# Side-chain swaps in an antibody Fv against a bacterial SCP2 domain-containing protein

An arginine on a helix of the target, a bacterial SCP2 domain-containing protein, meets the starting antibody Fv in both charged and nonpolar ways: heavy-chain aspartates pair with it while a methionine lies against it. All structures here are predictions, and every effect on binding is computed from them rather than measured.

Target sequence: MADQLVYLSAEWRDEAEKRLKAELEPEKMKRITSSMSNIYTQCPDGKDRYLFFGFRDGRLETLSVGEGEPPEAEFRITGAYDTFARISRAELGSQRALMTGKLKLKGNMVKALKLASIADRLNKVLSTIPASY

Starting Fv: VH: QVQLVQSGAEVKKPGASVKVSCKASGYTFTDDDSHWVRQAPGQGLEWMGYIDPEDGNTKYNEKFRGKATMTSDTSASTAYMELSSLRSDDTAVYYCARDGGKDMALDYWGQGTTVTVSS VL: DIVMTQSPSTLSASVGDRVTITCKASQDVVEYLAWYQQKPGKAPKLLISDASTLQSGVPSRFSGSGSGTEFTLTISSLQPDDFATYFCQQILMLPLTFGQGTKLEIK

This is the structural model for those sequences.
């Protein structure tokens, strides 16, 4: 049986960073320099959490998971834990989730929608991690 | 496997209303949004809106706001669309369709329901 | 609203021909474009999502390309089953909008 990493755990974060650095190509990421804080509400343990991504020139520079106040980011995205989990499993697209209001954005919405295909490439990699949600 | 089965054809007089049903099978109904698309005789396709069966949230094309009301019954895995104050230019085929959640492409469609409005 | 314009409106072709249908968006839609096939009296069928992703069960003679504002659907070798009306649809922003359709007829 394959061991599953707990979503948003330190072990999951380490595996996510490893896979993202190995599999994301800077050109396919449109050589973006940007940052995103995903703020999780309604987590199973009742604690709000965040997942932060920092990109420089299309390469993942920083990946962090935590509780409380997230790092400052160009895009601040708030949603329910279950919504983000479906996105990380590549079951729900991030552009669709923003457009339908399942995610709330602080930041430039038009820019976010046009960069959503980049976010979906990231989530396709995350979906390969054997994880429990 | 995935199947959307719509209610039968309707003939109505102007001013009446009609409620079209769309019964889903082969997937978890609350996981995917249900869309409605209309096609007037000899015309192209018009997106009318969707409902998220999980929470009942709706989005309407502004052209159909006030004309169409979308609801769902999760226990019956059925989406509904009611058209009110029917006019002859509401004569069309009305399709339900689902999106698969990754994007809003409509991957499965019902067979269509013809609504004819005539005096 | 994002306007989708298809060309040509009608296309006559023979079995075995390579055909191309064009769809132009009034605004940048990135790759958020779908193609549908509709036969008379039938519901549309999804052929392609995300501009180029072929749906399961769709023959490999169908392909899609493009990004931004210009997109094409190509049928590399036309078969009798392919005579139908084809629609593009942008799926970036609400309201979702379709092109007016391209009727592909036998010559």

Numbering is sequential along each chain, not by an antibody scheme. The heavy chain faces the arginine, target Arg96, along with target Gly93, Thr100 and Lys102. The light chain covers target Gln95, Met99, Lys114 and Ser117. Each variant is built on and compared with the reference, the best design so far.

## Light-chain isoleucine 91 to leucine

This swap is predicted to leave the Fv binding far less tightly. Light-chain Ile91 hydrogen-bonds to target Gln95 through its backbone, and the variant cannot be placed reliably on the target. Leucine offers the same backbone groups, so the branching of isoleucine may matter for shaping CDR-L3.

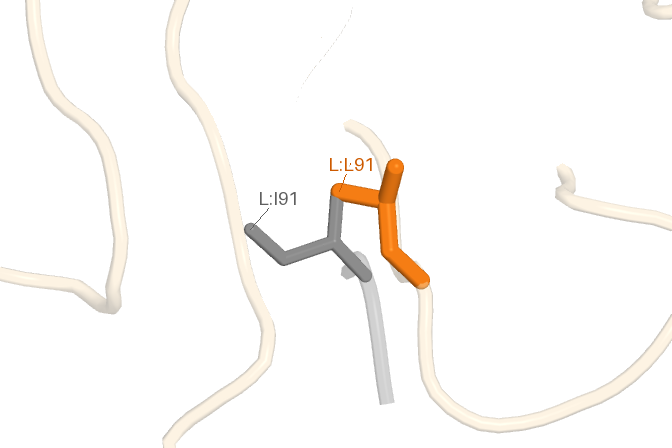
Light-chain isoleucine 91 to leucine, with the old side chain gray and the new one orange; target residues, blue elsewhere, are too distant to appear. Here and below, any dashes link polar atoms that lie close in one sampled model; the text follows the consensus of the predictions, so the two can differ.

## Light-chain leucine 94 to phenylalanine

For predicted binding, this swap is beneficial. Both side chains rest against target Met99, but the aromatic ring plausibly gives the flexible methionine a broader surface. The variant becomes the reference.

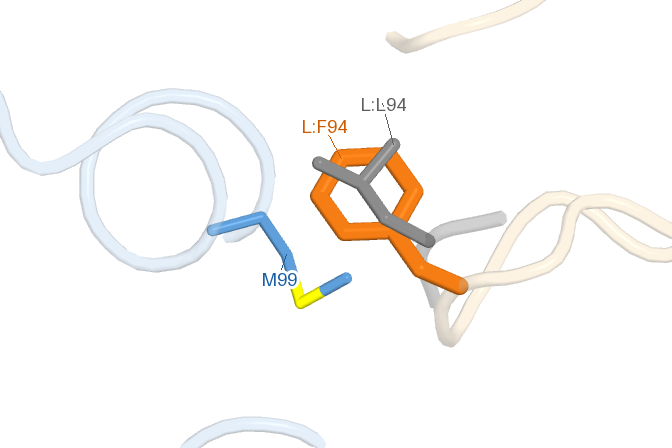
Light-chain leucine 94 to phenylalanine, beside target Met99.

## Heavy-chain glycine 101 to glutamine and light-chain leucine 92 to tyrosine

The computed outcome of this pair is a large loss, with no dependable model of the complex. In the reference, heavy-chain Gly101 bonds backbone to backbone with target Gly93, while light-chain Leu92 hydrogen-bonds to target Gln95 and touches target Leu113 and Lys114. Either larger residue could crowd its site.

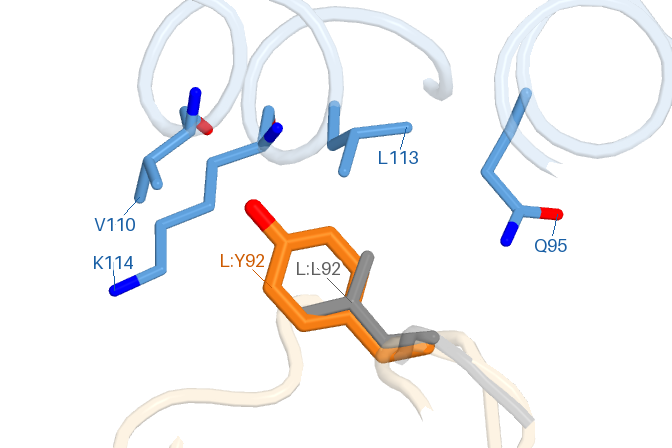
Light-chain leucine 92 to tyrosine, laid onto the reference pose, with target Gln95, Val110, Leu113 and Lys114.

## Heavy-chain aspartate 52 to glutamate and methionine 104 to alanine

This variant shows far poorer predicted binding. Heavy-chain Asp52 ordinarily forms a salt bridge with target Lys102, and heavy-chain Met104 covers target Arg96 and Thr100. The variant's position is too uncertain to read contacts from; lost packing, a displaced charge or both could be responsible.

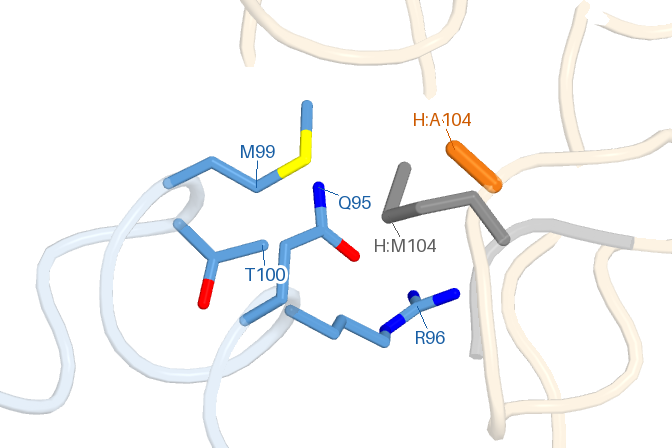
Heavy-chain methionine 104 to alanine, with target Gln95, Arg96, Met99 and Thr100.

## Light-chain valine 30 to glutamine

Adding this swap to the current reference is expected to make binding much weaker. Light-chain Val30 sits against target Lys114, whereas the glutamine variant finds no trustworthy placement. The contacts do not explain the loss.

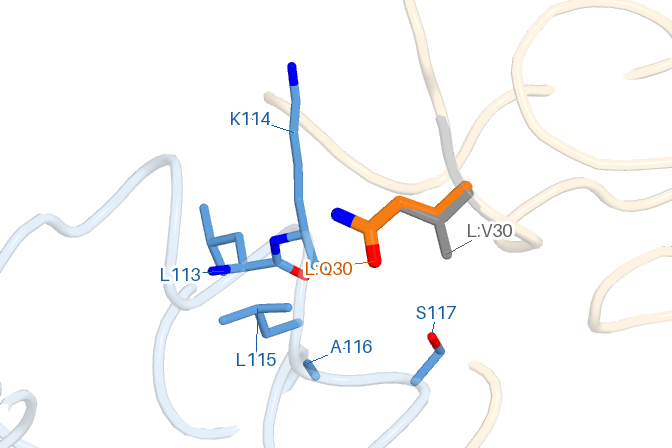
Light-chain valine 30 to glutamine, laid onto the reference pose, with target Leu113 through Ser117.

## Heavy-chain aspartate 33 to glutamate and aspartate 99 to threonine

Together, these swaps probably leave the Fv binding more tightly, according to the prediction. Heavy-chain Glu33 keeps the salt bridge to target Arg96 and, being longer, also reaches target Thr100. Heavy-chain Thr99 exchanges a salt bridge to that arginine for a backbone hydrogen bond.

New salt bridges also join heavy-chain Asp32 to target Arg96 and heavy-chain Glu54 to target Lys102. The gain may reflect better-arranged charges, though neither swap can be credited alone. Both enter the reference.

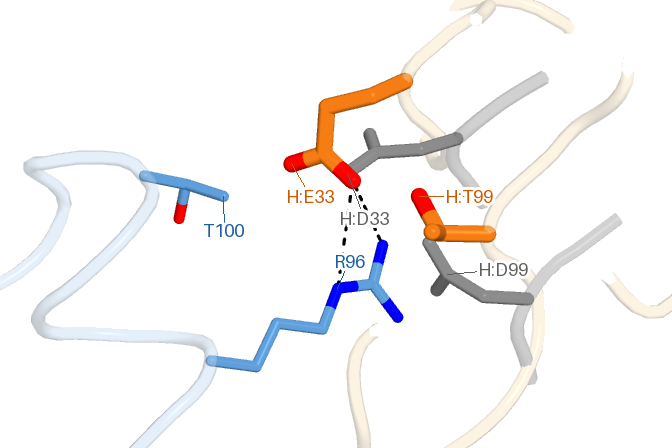
Heavy-chain aspartate 33 to glutamate and aspartate 99 to threonine, with target Arg96 and Thr100.

## Heavy-chain aspartate 103 to glutamate and methionine 104 to threonine

For modelled binding, this pair is detrimental. Heavy-chain residue 103 only grazes target Arg96 in either form. Heavy-chain Thr104 still meets the arginine but touches target Met99 instead of Thr100. As with the earlier alanine, shortening the methionine may cost packing, although neither swap is tested alone.

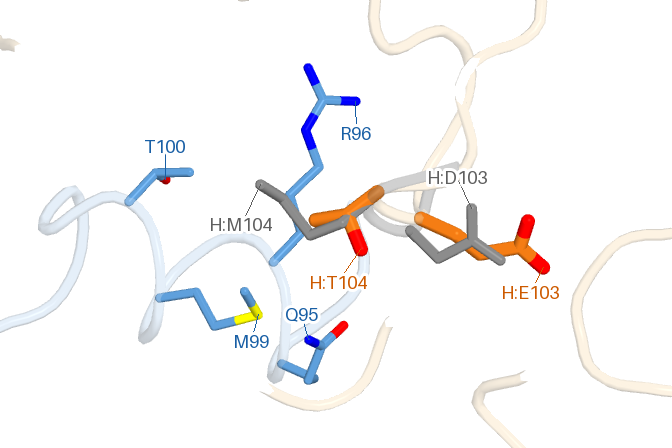
Heavy-chain aspartate 103 to glutamate and methionine 104 to threonine, with target Gln95, Arg96, Met99 and Thr100.

## Heavy-chain lysine 102 to arginine

The predicted outcome is essentially no change. Heavy-chain Arg102 keeps the backbone bond with target Gly93, and adds a hydrogen bond to the target Ala90 backbone and a salt bridge with target Asp120. The cost of ordering and desolvating a long charged side chain may offset these contacts. The reference keeps lysine.

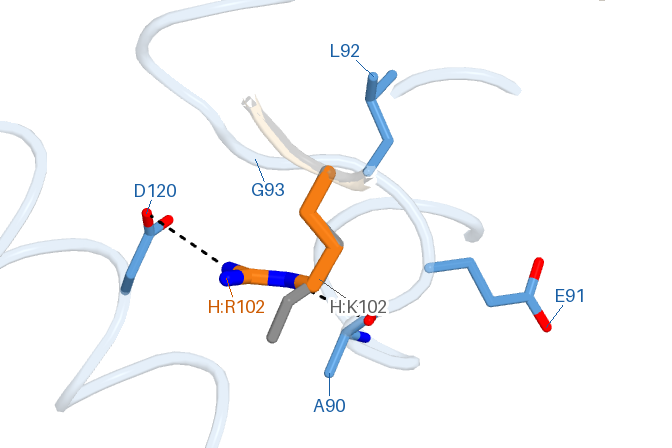
Heavy-chain lysine 102 to arginine, with target Ala90 through Gly93 and Asp120.

## Heavy-chain glycine 101 to valine

The valine variant shows poorer predicted binding. The backbone of heavy-chain Gly101 now hydrogen-bonds to target Arg96; valine preserves this and adds packing against target Glu91. However, the arginine loses its bond to the heavy-chain Thr99 backbone and engages those of heavy-chain Asp31 and Gly100. Glycine may permit a loop shape that valine disturbs.

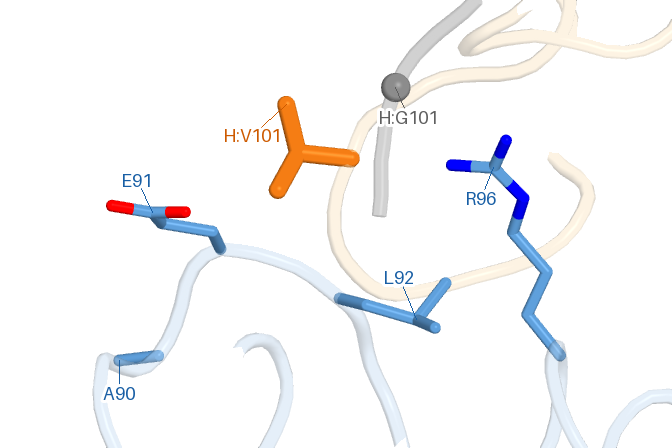
Heavy-chain glycine 101 to valine, with target Ala90, Glu91, Leu92 and Arg96.

## Heavy-chain lysine 102 to arginine and aspartate 107 to proline

Adding these swaps is expected to make little difference to binding. Heavy-chain Arg102 again reaches target Ala90 and Asp120, while heavy-chain residue 107 has no lasting target contact in either form. Neither swap is kept.

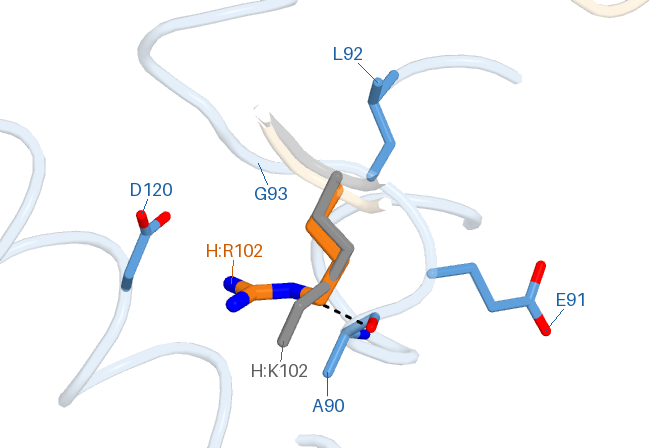
Heavy-chain lysine 102 to arginine, with target Ala90 through Gly93 and Asp120.

## Light-chain valine 30 to threonine

In the prediction, this swap leaves the Fv binding about as tightly. Threonine resembles valine in shape and likewise rests on target Lys114. Light-chain Glu31 gains a hydrogen bond to target Ser117, and light-chain Tyr32 gains contacts with target Ala116 and Asp120, without evident benefit. The reference stands.

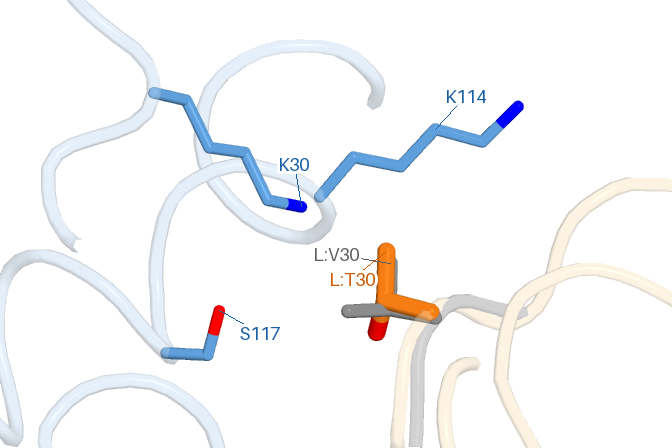
Light-chain valine 30 to threonine, with target Lys30, Lys114 and Ser117.

## Heavy-chain threonine 99 to isoleucine and aspartate 103 to alanine

For computed binding, this combination is detrimental. Heavy-chain Ile99 lies against target Arg96 without threonine's backbone hydrogen bond, and heavy-chain Met104 loses touch with target Thr100. Heavy-chain residue 103 remains peripheral. Less polar, less acidic surroundings may suit the arginine poorly, and both swaps could contribute.

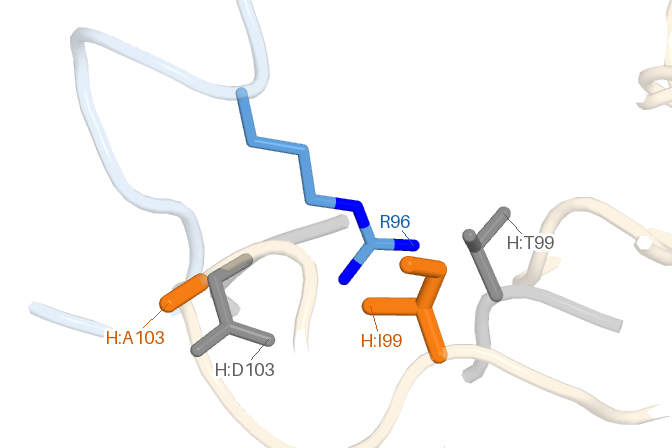
Heavy-chain threonine 99 to isoleucine and aspartate 103 to alanine, with target Arg96.

## Light-chain valine 30 to glutamine

On the present reference, the predicted outcome of this swap is an improvement. Light-chain Gln30 retains the packing on target Lys114 and hydrogen-bonds to the backbone of target Leu113, Lys114, Ala116 and Ser117, as well as that serine's side chain. An amide both donates and accepts hydrogen bonds, which suits exposed backbone.

This apparently outweighs the loss of light-chain Leu92 packing and of the light-chain Tyr32 bond to target Ser117. The variant becomes the reference. It differs from the earlier glutamine variant only at heavy-chain positions 33 and 99, so those swaps may settle the complex into an arrangement that glutamine can use.

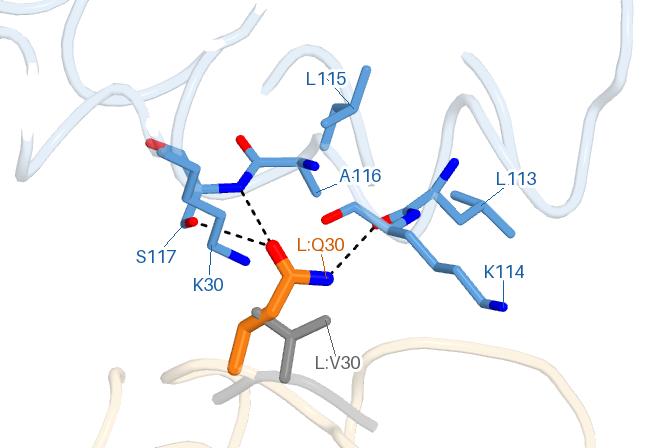
Light-chain valine 30 to glutamine, with target Lys30 and Leu113 through Ser117.

## Heavy-chain aspartate 55 to asparagine

This variant shows practically unchanged predicted binding and is not kept. Either residue only brushes target Lys102, which already pairs with heavy-chain Asp52 and Glu54, so the extra charge seems dispensable.

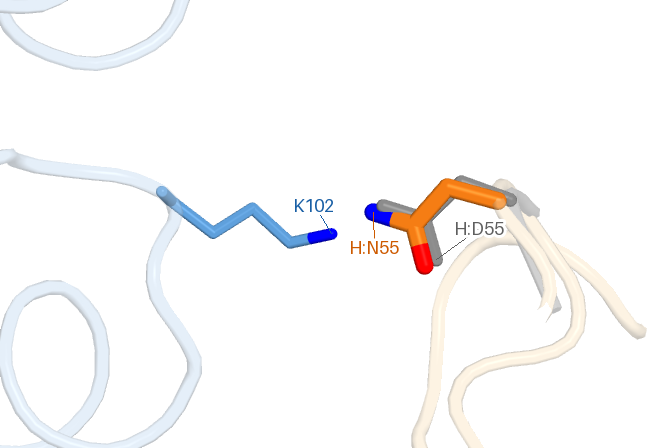
Heavy-chain aspartate 55 to asparagine, near target Lys102.

## Heavy-chain aspartate 32 to tyrosine and threonine 99 to asparagine

Adding this pair is expected to make binding much weaker. Target Arg96 loses its salt bridge with heavy-chain Asp32 and its hydrogen bonds with heavy-chain Thr99, and the replacements scarcely reach it. Light-chain Gln30 also loses some contacts. Stripping the arginine of polar partners is the likely cause, though the swaps cannot be separated.

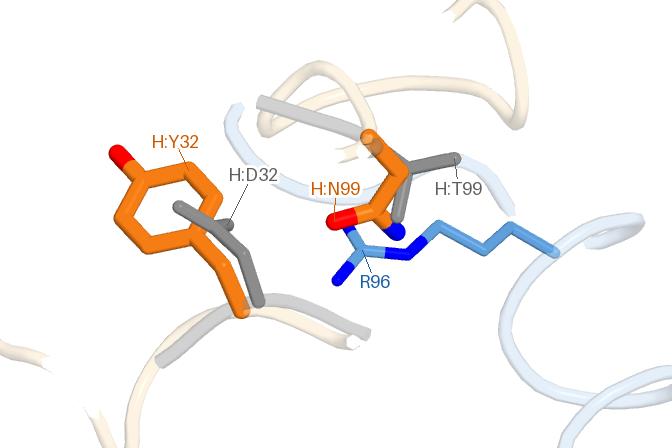
Heavy-chain aspartate 32 to tyrosine and threonine 99 to asparagine, with target Arg96.

## Heavy-chain threonine 99 to arginine

This swap is predicted to leave the Fv binding far less tightly, and no credible complex emerges. Where heavy-chain Thr99 hydrogen-bonds to target Arg96, a long cationic side chain probably brings crowding and repulsion.

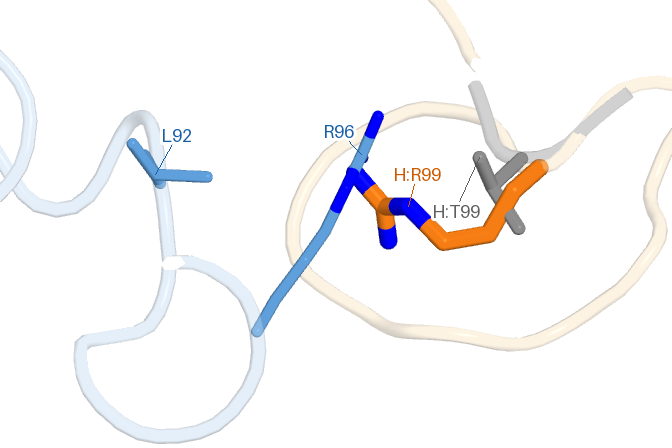
Heavy-chain threonine 99 to arginine, laid onto the reference pose, with target Leu92 and Arg96.

## Light-chain tyrosine 32 to serine

For modelled binding, this swap is strongly detrimental. Light-chain Tyr32 lies against target Gln95 and Ala116 and hydrogen-bonds to target Asp120. Serine manages only a hydrogen bond to target Gln95, and light-chain Gln30 loses its bonds to the backbone of target Ala116 and Ser117. The ring seems both to fill this space and to support its neighbour.

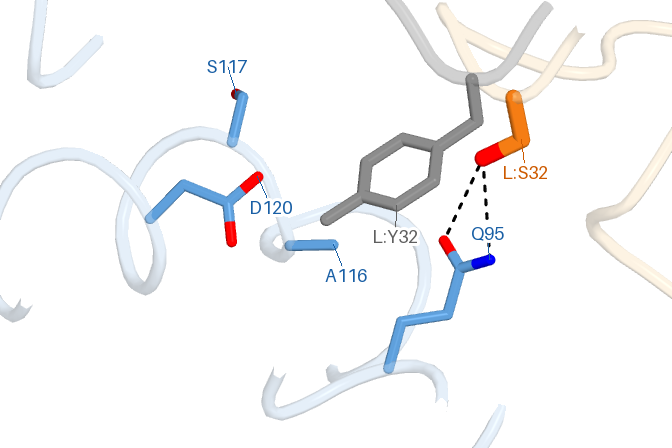
Light-chain tyrosine 32 to serine, with target Gln95, Ala116, Ser117 and Asp120.

## The final design and what the predictions favor

The best design carries heavy-chain Glu33 and Thr99 with light-chain Gln30 and Phe94. Its interface is modelled with confidence, and its predicted binding is far better than that of the starting Fv.

Final Fv: VH: QVQLVQSGAEVKKPGASVKVSCKASGYTFTDDESHWVRQAPGQGLEWMGYIDPEDGNTKYNEKFRGKATMTSDTSASTAYMELSSLRSDDTAVYYCARTGGKDMALDYWGQGTTVTVSS VL: DIVMTQSPSTLSASVGDRVTITCKASQDVQEYLAWYQQKPGKAPKLLISDASTLQSGVPSRFSGSGSGTEFTLTISSLQPDDFATYFCQQILMFPLTFGQGTKLEIK

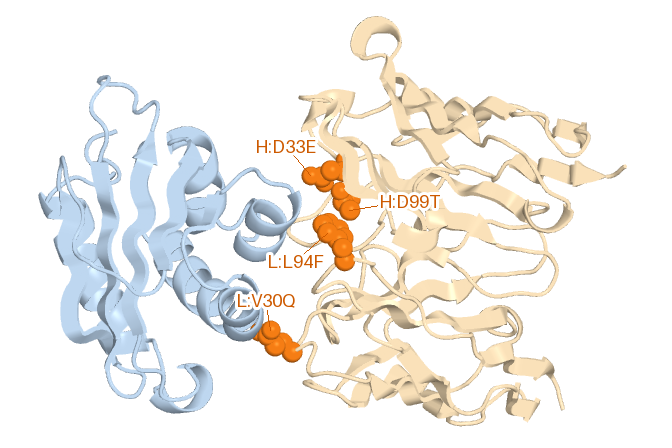
The final complex, with the target pale blue, the Fv pale orange and the side chains that differ from the start as orange spheres.

The predictions favor acidic and small polar partners around target Arg96, here heavy-chain Asp32, Glu33 and Thr99, with the long heavy-chain Met104 alongside and glycine at heavy-chain 101. Heavy-chain Tyr50 covers target Thr100, and acids at heavy-chain 52 and 54 meet target Lys102.

In the light chain, they favor aromatic Phe94 against target Met99, Tyr32 spanning target Gln95 and Asp120, and Ile91 and Leu92 presenting their backbone to target Gln95. The amide of light-chain Gln30 suits the target backbone from Leu113 to Ser117, but only with the heavy-chain swaps in place.

They disfavor arginine at heavy-chain 99, valine at heavy-chain 101, leucine at light-chain 91 and serine at light-chain 32. Paired swaps also caution against shortening heavy-chain Met104 or removing polar partners of target Arg96 without replacing them. Extra contacts alone, as with heavy-chain Arg102, do not ensure better predicted binding.